Side chains for a minibinder against a DUF5082 protein

A lone tryptophan sat in a loop at one end of an otherwise helical site on the target, a DUF5082 domain-containing protein from Bacillaceae. The binder, 70 residues long, laid two helices along this surface. Every structure and binding outcome here was predicted by computer, and none was measured in an experiment.

Target sequence: MPDLIEMEARAARAAKRIEIMKKIESLQKYQVDIEDGMNELHKNKQHLQVAHELYLGQWTGEGGTAYKELAGDLNNLNLQMEFSGLETIDAISEEIRRLLQELNSL

Starting binder: MTKEEKEISRRLKIKNYIVNIIEKKLEKVKDKVKDEFEKVGGPDDDAVEFIDDAIKSFSKFLKKMKKLKL

Folding the sequences together gives this model.
Amino acid sequence: MPDLIEMEARAARAAKRIEIMKKIESLQKYQVDIEDGMNELHKNKQHLQVAHELYLGQWTGEGGTAYKELAGDLNNLNLQMEFSGLETIDAISEEIRRLLQELNSL
Amino acid sequence: MTKEEKEISRRLKIKNYIVNIIEKKLEKVKDKVKDEFEKVGGPDDDAVEFIDDAIKSFSKFLKKMKKLKL
């Protein structure tokens, strides 16, 4: 008959496996959510280009200069968010790999 | 903590810092958009809609970035 210590060790390992699997699933769902958000940011580039052409082509002088600067600011924000999203996805991928290694060592 | 765990944690701390910087920049751009529309009496409604949609999309993305918990 298995002794009590071994039965407790088996239960602890099983609980740890479930905990790790839930963390991986949660991180994977988060990555999909970020990827979806980045797709939306990509579409914004196209829409901001249209808005930029509507303002810049119609306006000259101080009005045109102001919208040119605004369009630049919006484009820079879009790029910074994309880079931050890519870094986040990569860091999470590294964590998922680490968790998979931990799971395999149980 | 393992060396790998510390490095991943460091990367995500840097990400949180960068997200906060981006959020502050977005608030400044929102203020600039409001100021420019008041000065010129409002540009074409279609152009305003494109800009407003982009700003809403930026805010939505930043909220997604803040949801991460390890």

Each trial made one or more swaps in the binder and was compared with the incumbent, the best design up to that point.

Trial 1 tested P43I, a probable wash. In the binder's connecting loop, proline had rested against target Y55 and W59, while isoleucine kept only W59. The tyrosine contact seemed dispensable.

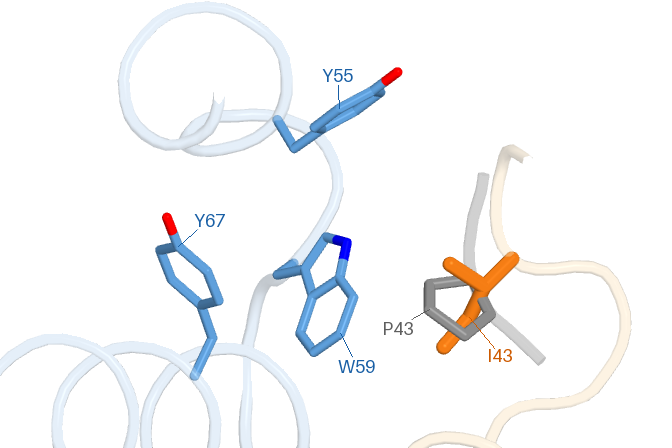
P43I near target Y55, W59 and Y67, with the old side chain gray, the new one orange and target residues blue. The close-ups each come from a single predicted structure, whose polar contacts are dashed; the text counts only contacts that most of the models share.

In trial 2, the predicted affinity of the L68Y variant came out behind the incumbent's. Near the binder's C terminus, leucine had packed against target Y30 and I92. Tyrosine traded I92 for L27, and binder F61 lost target I34. The larger ring may have fitted this hydrophobic patch less well.

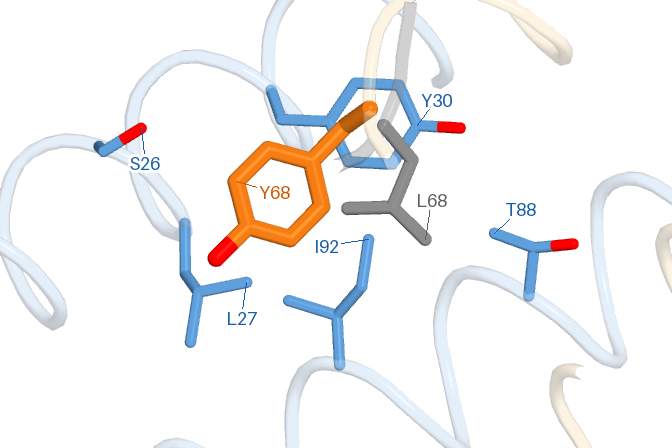
L68Y with target L27, Y30 and I92.

Trial 3 introduced I18M and gave no shift in predicted binding. This first-helix isoleucine had only grazed target S84, and methionine found no lasting partner, so little was at stake.

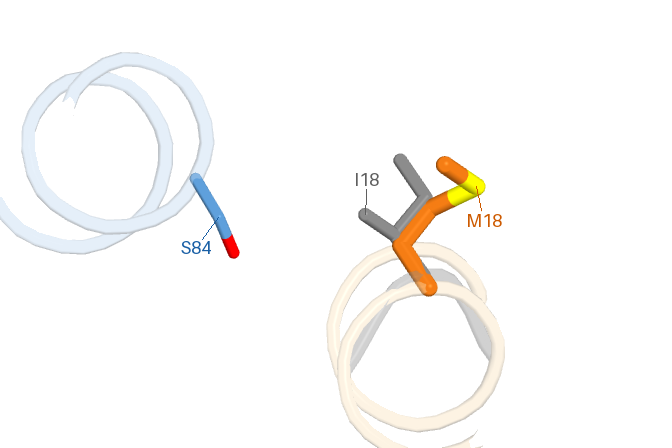
I18M beside target S84.

Trial 4 combined R11K, L12Y and F58M, a probable impairment, and a large one. In the first helix, binder position 11 exchanged salt bridges to target E87 and D90 for one to E94, and position 12 lost target A91. In the second, methionine kept target N78 and M81 and reached L74 but gave up L41 and L77. No single swap could be blamed.

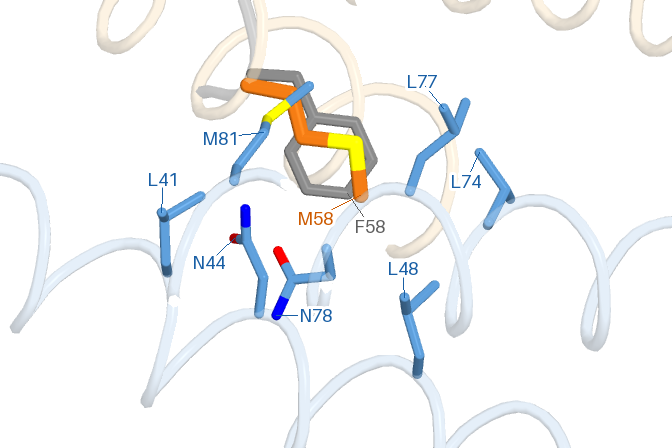
F58M among target L41, L74, L77, N78 and M81.

In trial 5, the F58Y variant came out even in predicted affinity. Tyrosine preserved phenylalanine's packing and added hydrogen bonds to target N78 and the backbone of L74. A buried hydroxyl must shed water, which may have cancelled the benefit.

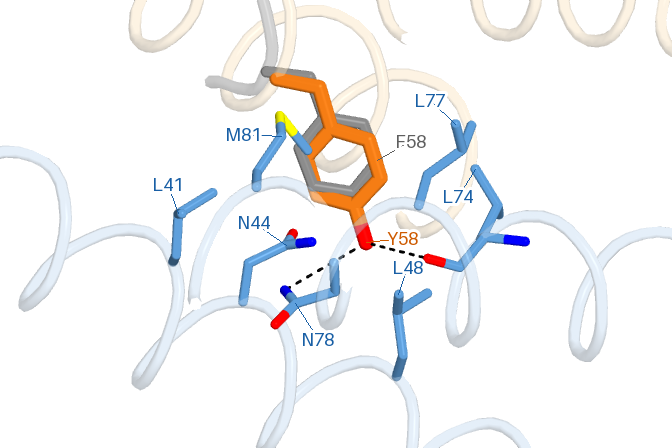
F58Y with target L41, L74, N78 and M81.

Trial 6 brought in E4L, V40Q and I55V, and predicted binding declined sharply. Binder position 4 left target R98 for I92 and E95, position 40 lost W59, and position 55 lost its faint touch on L74. The whole binder shifted, breaking the salt bridge from its E5 to target R98.

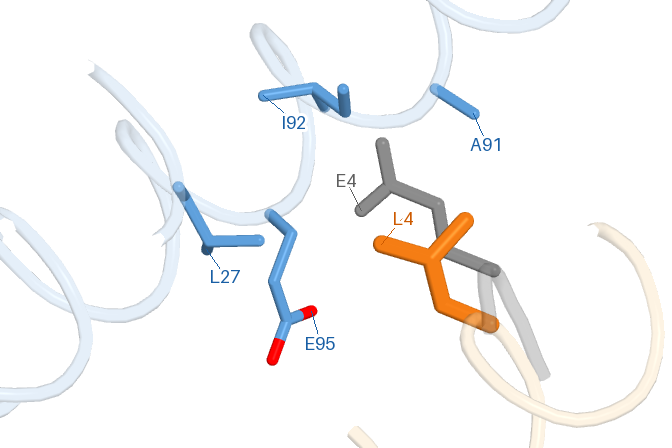
E4L with target A91, I92 and E95, the old binder laid onto the new pose.

Trial 7 tested A47L, a probable wash. Alanine in the binder's second helix had met target Y55, and leucine reached Y67 as well. There was apparently room for a larger side chain but little reward.

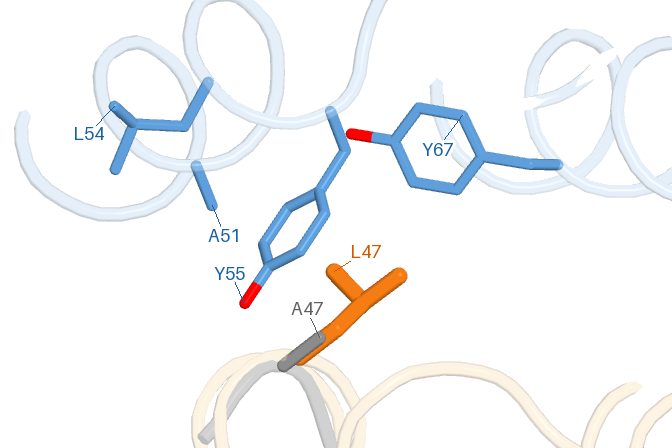
A47L near target Y55 and Y67.

In trial 8, E4L alone came out far behind in predicted affinity. Glutamate had lain against target R98, close to the like-charged E94. Leucine went to target A91 instead, and the binder adopted a different pose. An exposed hydrophobic group may have favored a competing placement, and this swap could have accounted for the loss in trial 6.

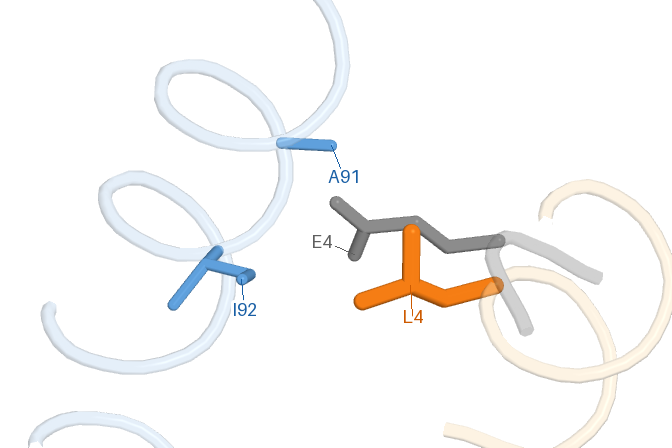
E4L with target A91 and I92, the old binder laid onto the new pose.

Trial 9 introduced V48I and left predicted binding where it was. Both side chains merely brushed target Y55 from the second helix, so the added carbon found nothing to fill.

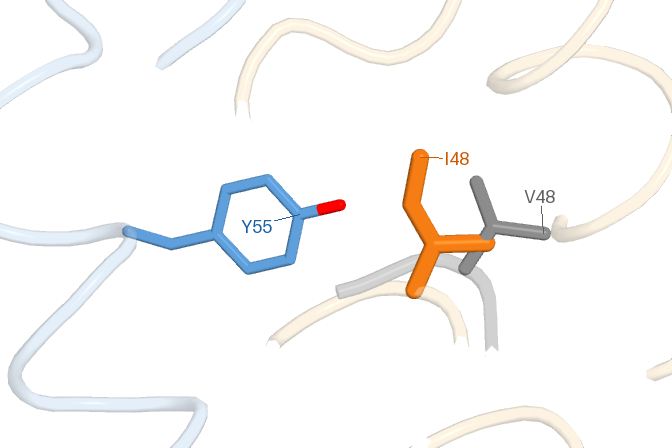
V48I beside target Y55.

Trial 10 combined L12F, V19A and K60R, a probable impairment. Phenylalanine added target I92 to leucine's contact with A91, alanine lost a marginal touch on S84, and arginine gained a salt bridge to target E40. Meanwhile, binder K64 and M65 lost backbone hydrogen bonds to target Y30. Those distant losses may have outweighed the gains, though the responsible swap was unclear.

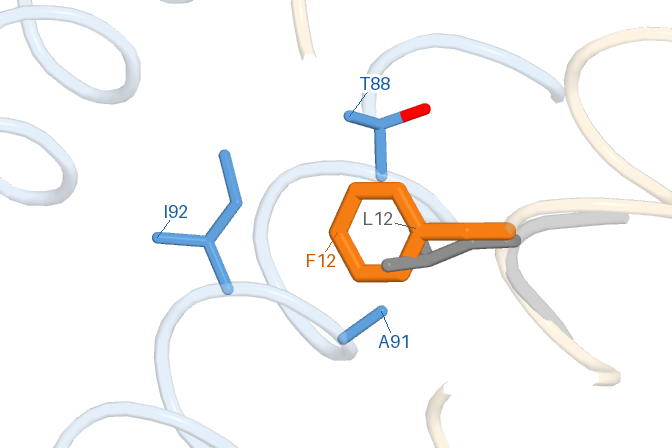
L12F with target T88, A91 and I92.

In trial 11, the F61I variant came out far behind in predicted affinity. The second-helix phenylalanine had nestled among target I34, G37, M38, L41 and M81, and with isoleucine the binder could not be placed reliably. Glycine leaves a hollow on a helix surface, which a flat ring probably filled better than a shorter, branched side chain.

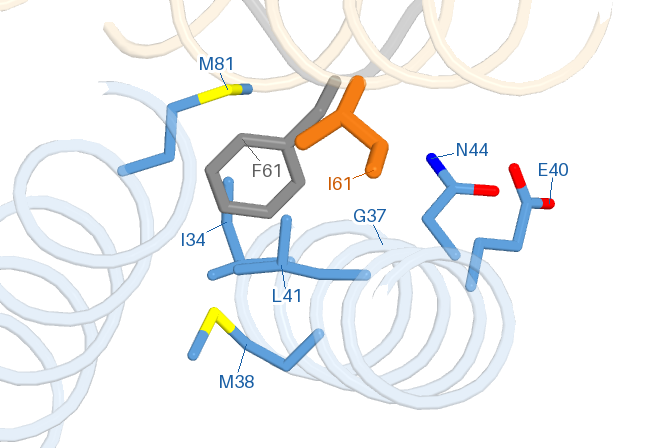
F61I with target I34, G37, M38, L41 and M81.

Trial 12 introduced E4S, K25Y and K60M, with no shift in predicted binding. Serine scarcely reached target R98. At binder position 25, a hydrogen bond to target Q80 gave way to one with D73, and the ring lay along N76, L77 and Q80. Position 60 stayed free of steady contacts. Unless the other swaps masked a loss, position 4 did not require glutamate.

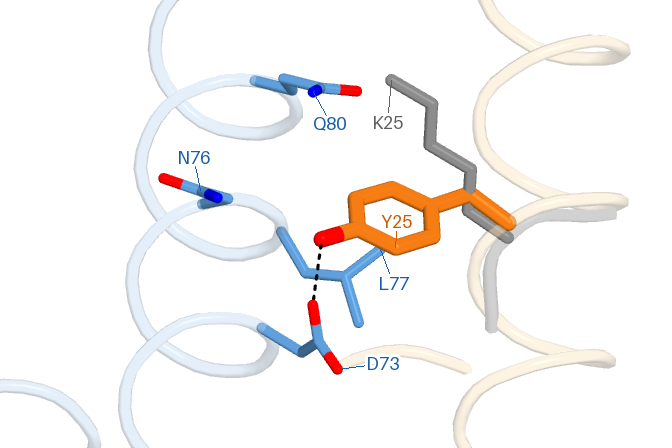
K25Y with target D73, N76, L77 and Q80.

Trial 13 combined F50L, F58S and F61Y, a probable impairment. Leucine lost target V50 and L54, and serine kept only M81. Tyrosine lost I34 but hydrogen-bonded to the target backbone at M81 and G85. Thinner packing along the binder's second helix was a plausible cause, though the swaps were not separated.

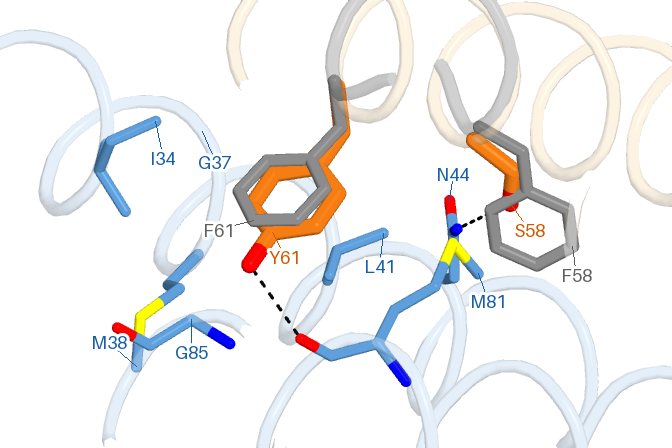
F61Y and F58S with target I34, L41, M81 and G85.

In trial 14, the K15Q variant came out ahead in predicted affinity and became the incumbent. Lysine, in the first helix, had only skimmed target S84 and T88. Glutamine hydrogen-bonded to S84 and packed against E87, while binder L12 gained target T88, and binder K25 and L26 gained L77. Some contacts lapsed elsewhere, but a shorter, neutral amide seemed to suit this polar spot.

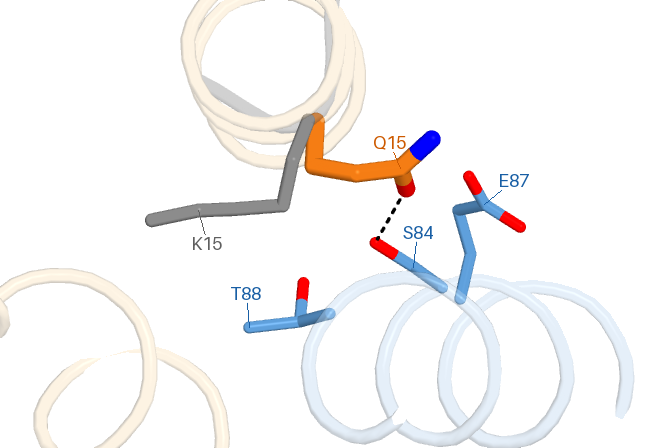
K15Q with target S84, E87 and T88.

Trial 15 put L12M, Q15H and F61S into the new incumbent, and predicted binding declined steeply. No dependable pose remained to show what replaced the old contacts with target T88 and A91, S84 and E87, or the hollow at G37. Given trial 11, losing the ring at binder position 61 was the leading suspect.

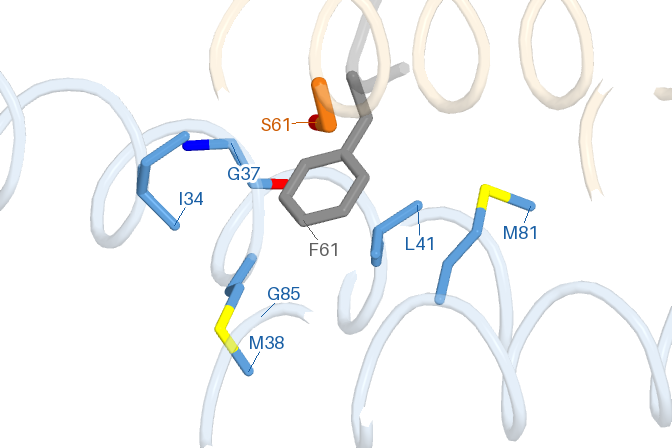
F61S with target I34, G37, M38, L41 and M81, the variant laid onto the earlier pose.

Trial 16 tested D46E, a probable wash. The longer side chain turned a glancing touch on target L54 into packing, but it kept the same charge and apparently added little at this edge of the second helix.

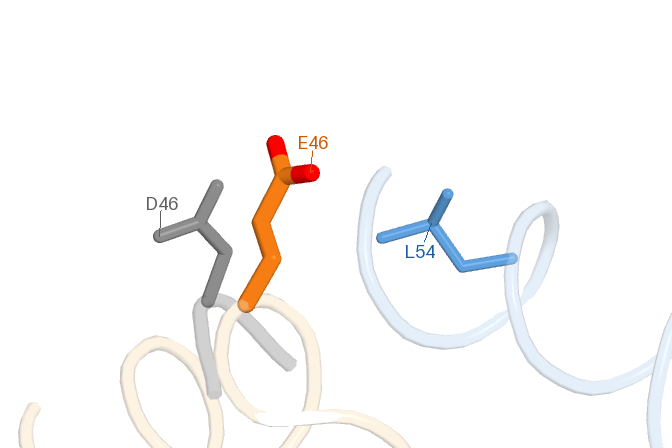
D46E beside target L54.

In trial 17, the E5F variant came out far behind in predicted affinity. Phenylalanine still lay against target R98 but could not form glutamate's salt bridge, and binder K32 also lost its bridge to target E69. Charge pairing probably helped secure the start of the first helix.

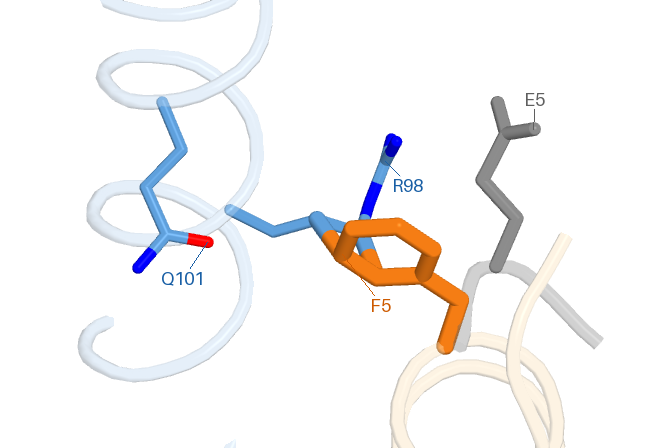
E5F with target R98 and Q101.

Trial 18 introduced D44S, S57A and F58Q and gave an improvement in predicted binding. In the binder's loop, serine hydrogen-bonded to target W59, replacing aspartate's backbone bond to target Q58. Alanine packed against target N44, where the old serine had made a hydrogen bond. Glutamine kept target L41 and M81, dropped L77 and N78, and hydrogen-bonded to the backbone of L74. Tyrosine had made that same bond without benefit, so the credit belonged to the set, and all three swaps were kept.

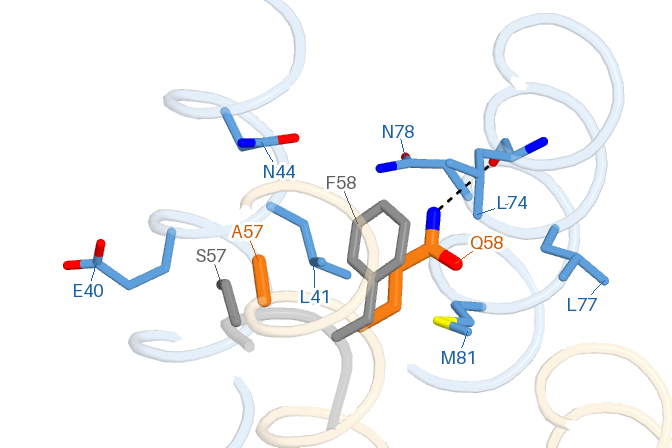
F58Q and S57A with target L41, N44, L74 and M81.

The best design overall thus carried K15Q, D44S, S57A and F58Q. It was predicted to bind better than the start, with a confidently modelled interface.

Final binder: MTKEEKEISRRLKIQNYIVNIIEKKLEKVKDKVKDEFEKVGGPSDDAVEFIDDAIKAQSKFLKKMKKLKL

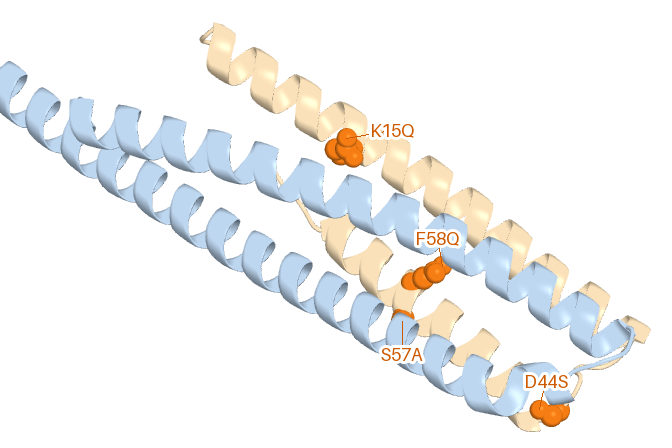
The final complex, with the target pale blue, the binder pale orange and the changed side chains as orange spheres.

The predictions favored a hydrophobic seam with well-matched polar partners along it. On the binder, that meant phenylalanine at 61 in the hollow by target G37, glutamate at 5 facing target R98, and glutamine at 15 for target S84. Leucine was preferred to tyrosine at 68, beside target Y30 and I92. Binder position 58 accepted phenylalanine, tyrosine or glutamine, all of which reached both L41 and M81 on the target, and the glutamine was favored in company with serine at 44 and alanine at 57.

The changes to avoid, according to the predictions, were removing the ring at binder position 61 and putting a hydrophobic residue in place of the glutamate at 4 or 5. Conservative swaps or extra hydrophobic bulk at 18, 43, 46, 47 and 48 made little difference, and an added contact did not by itself mean stronger predicted binding.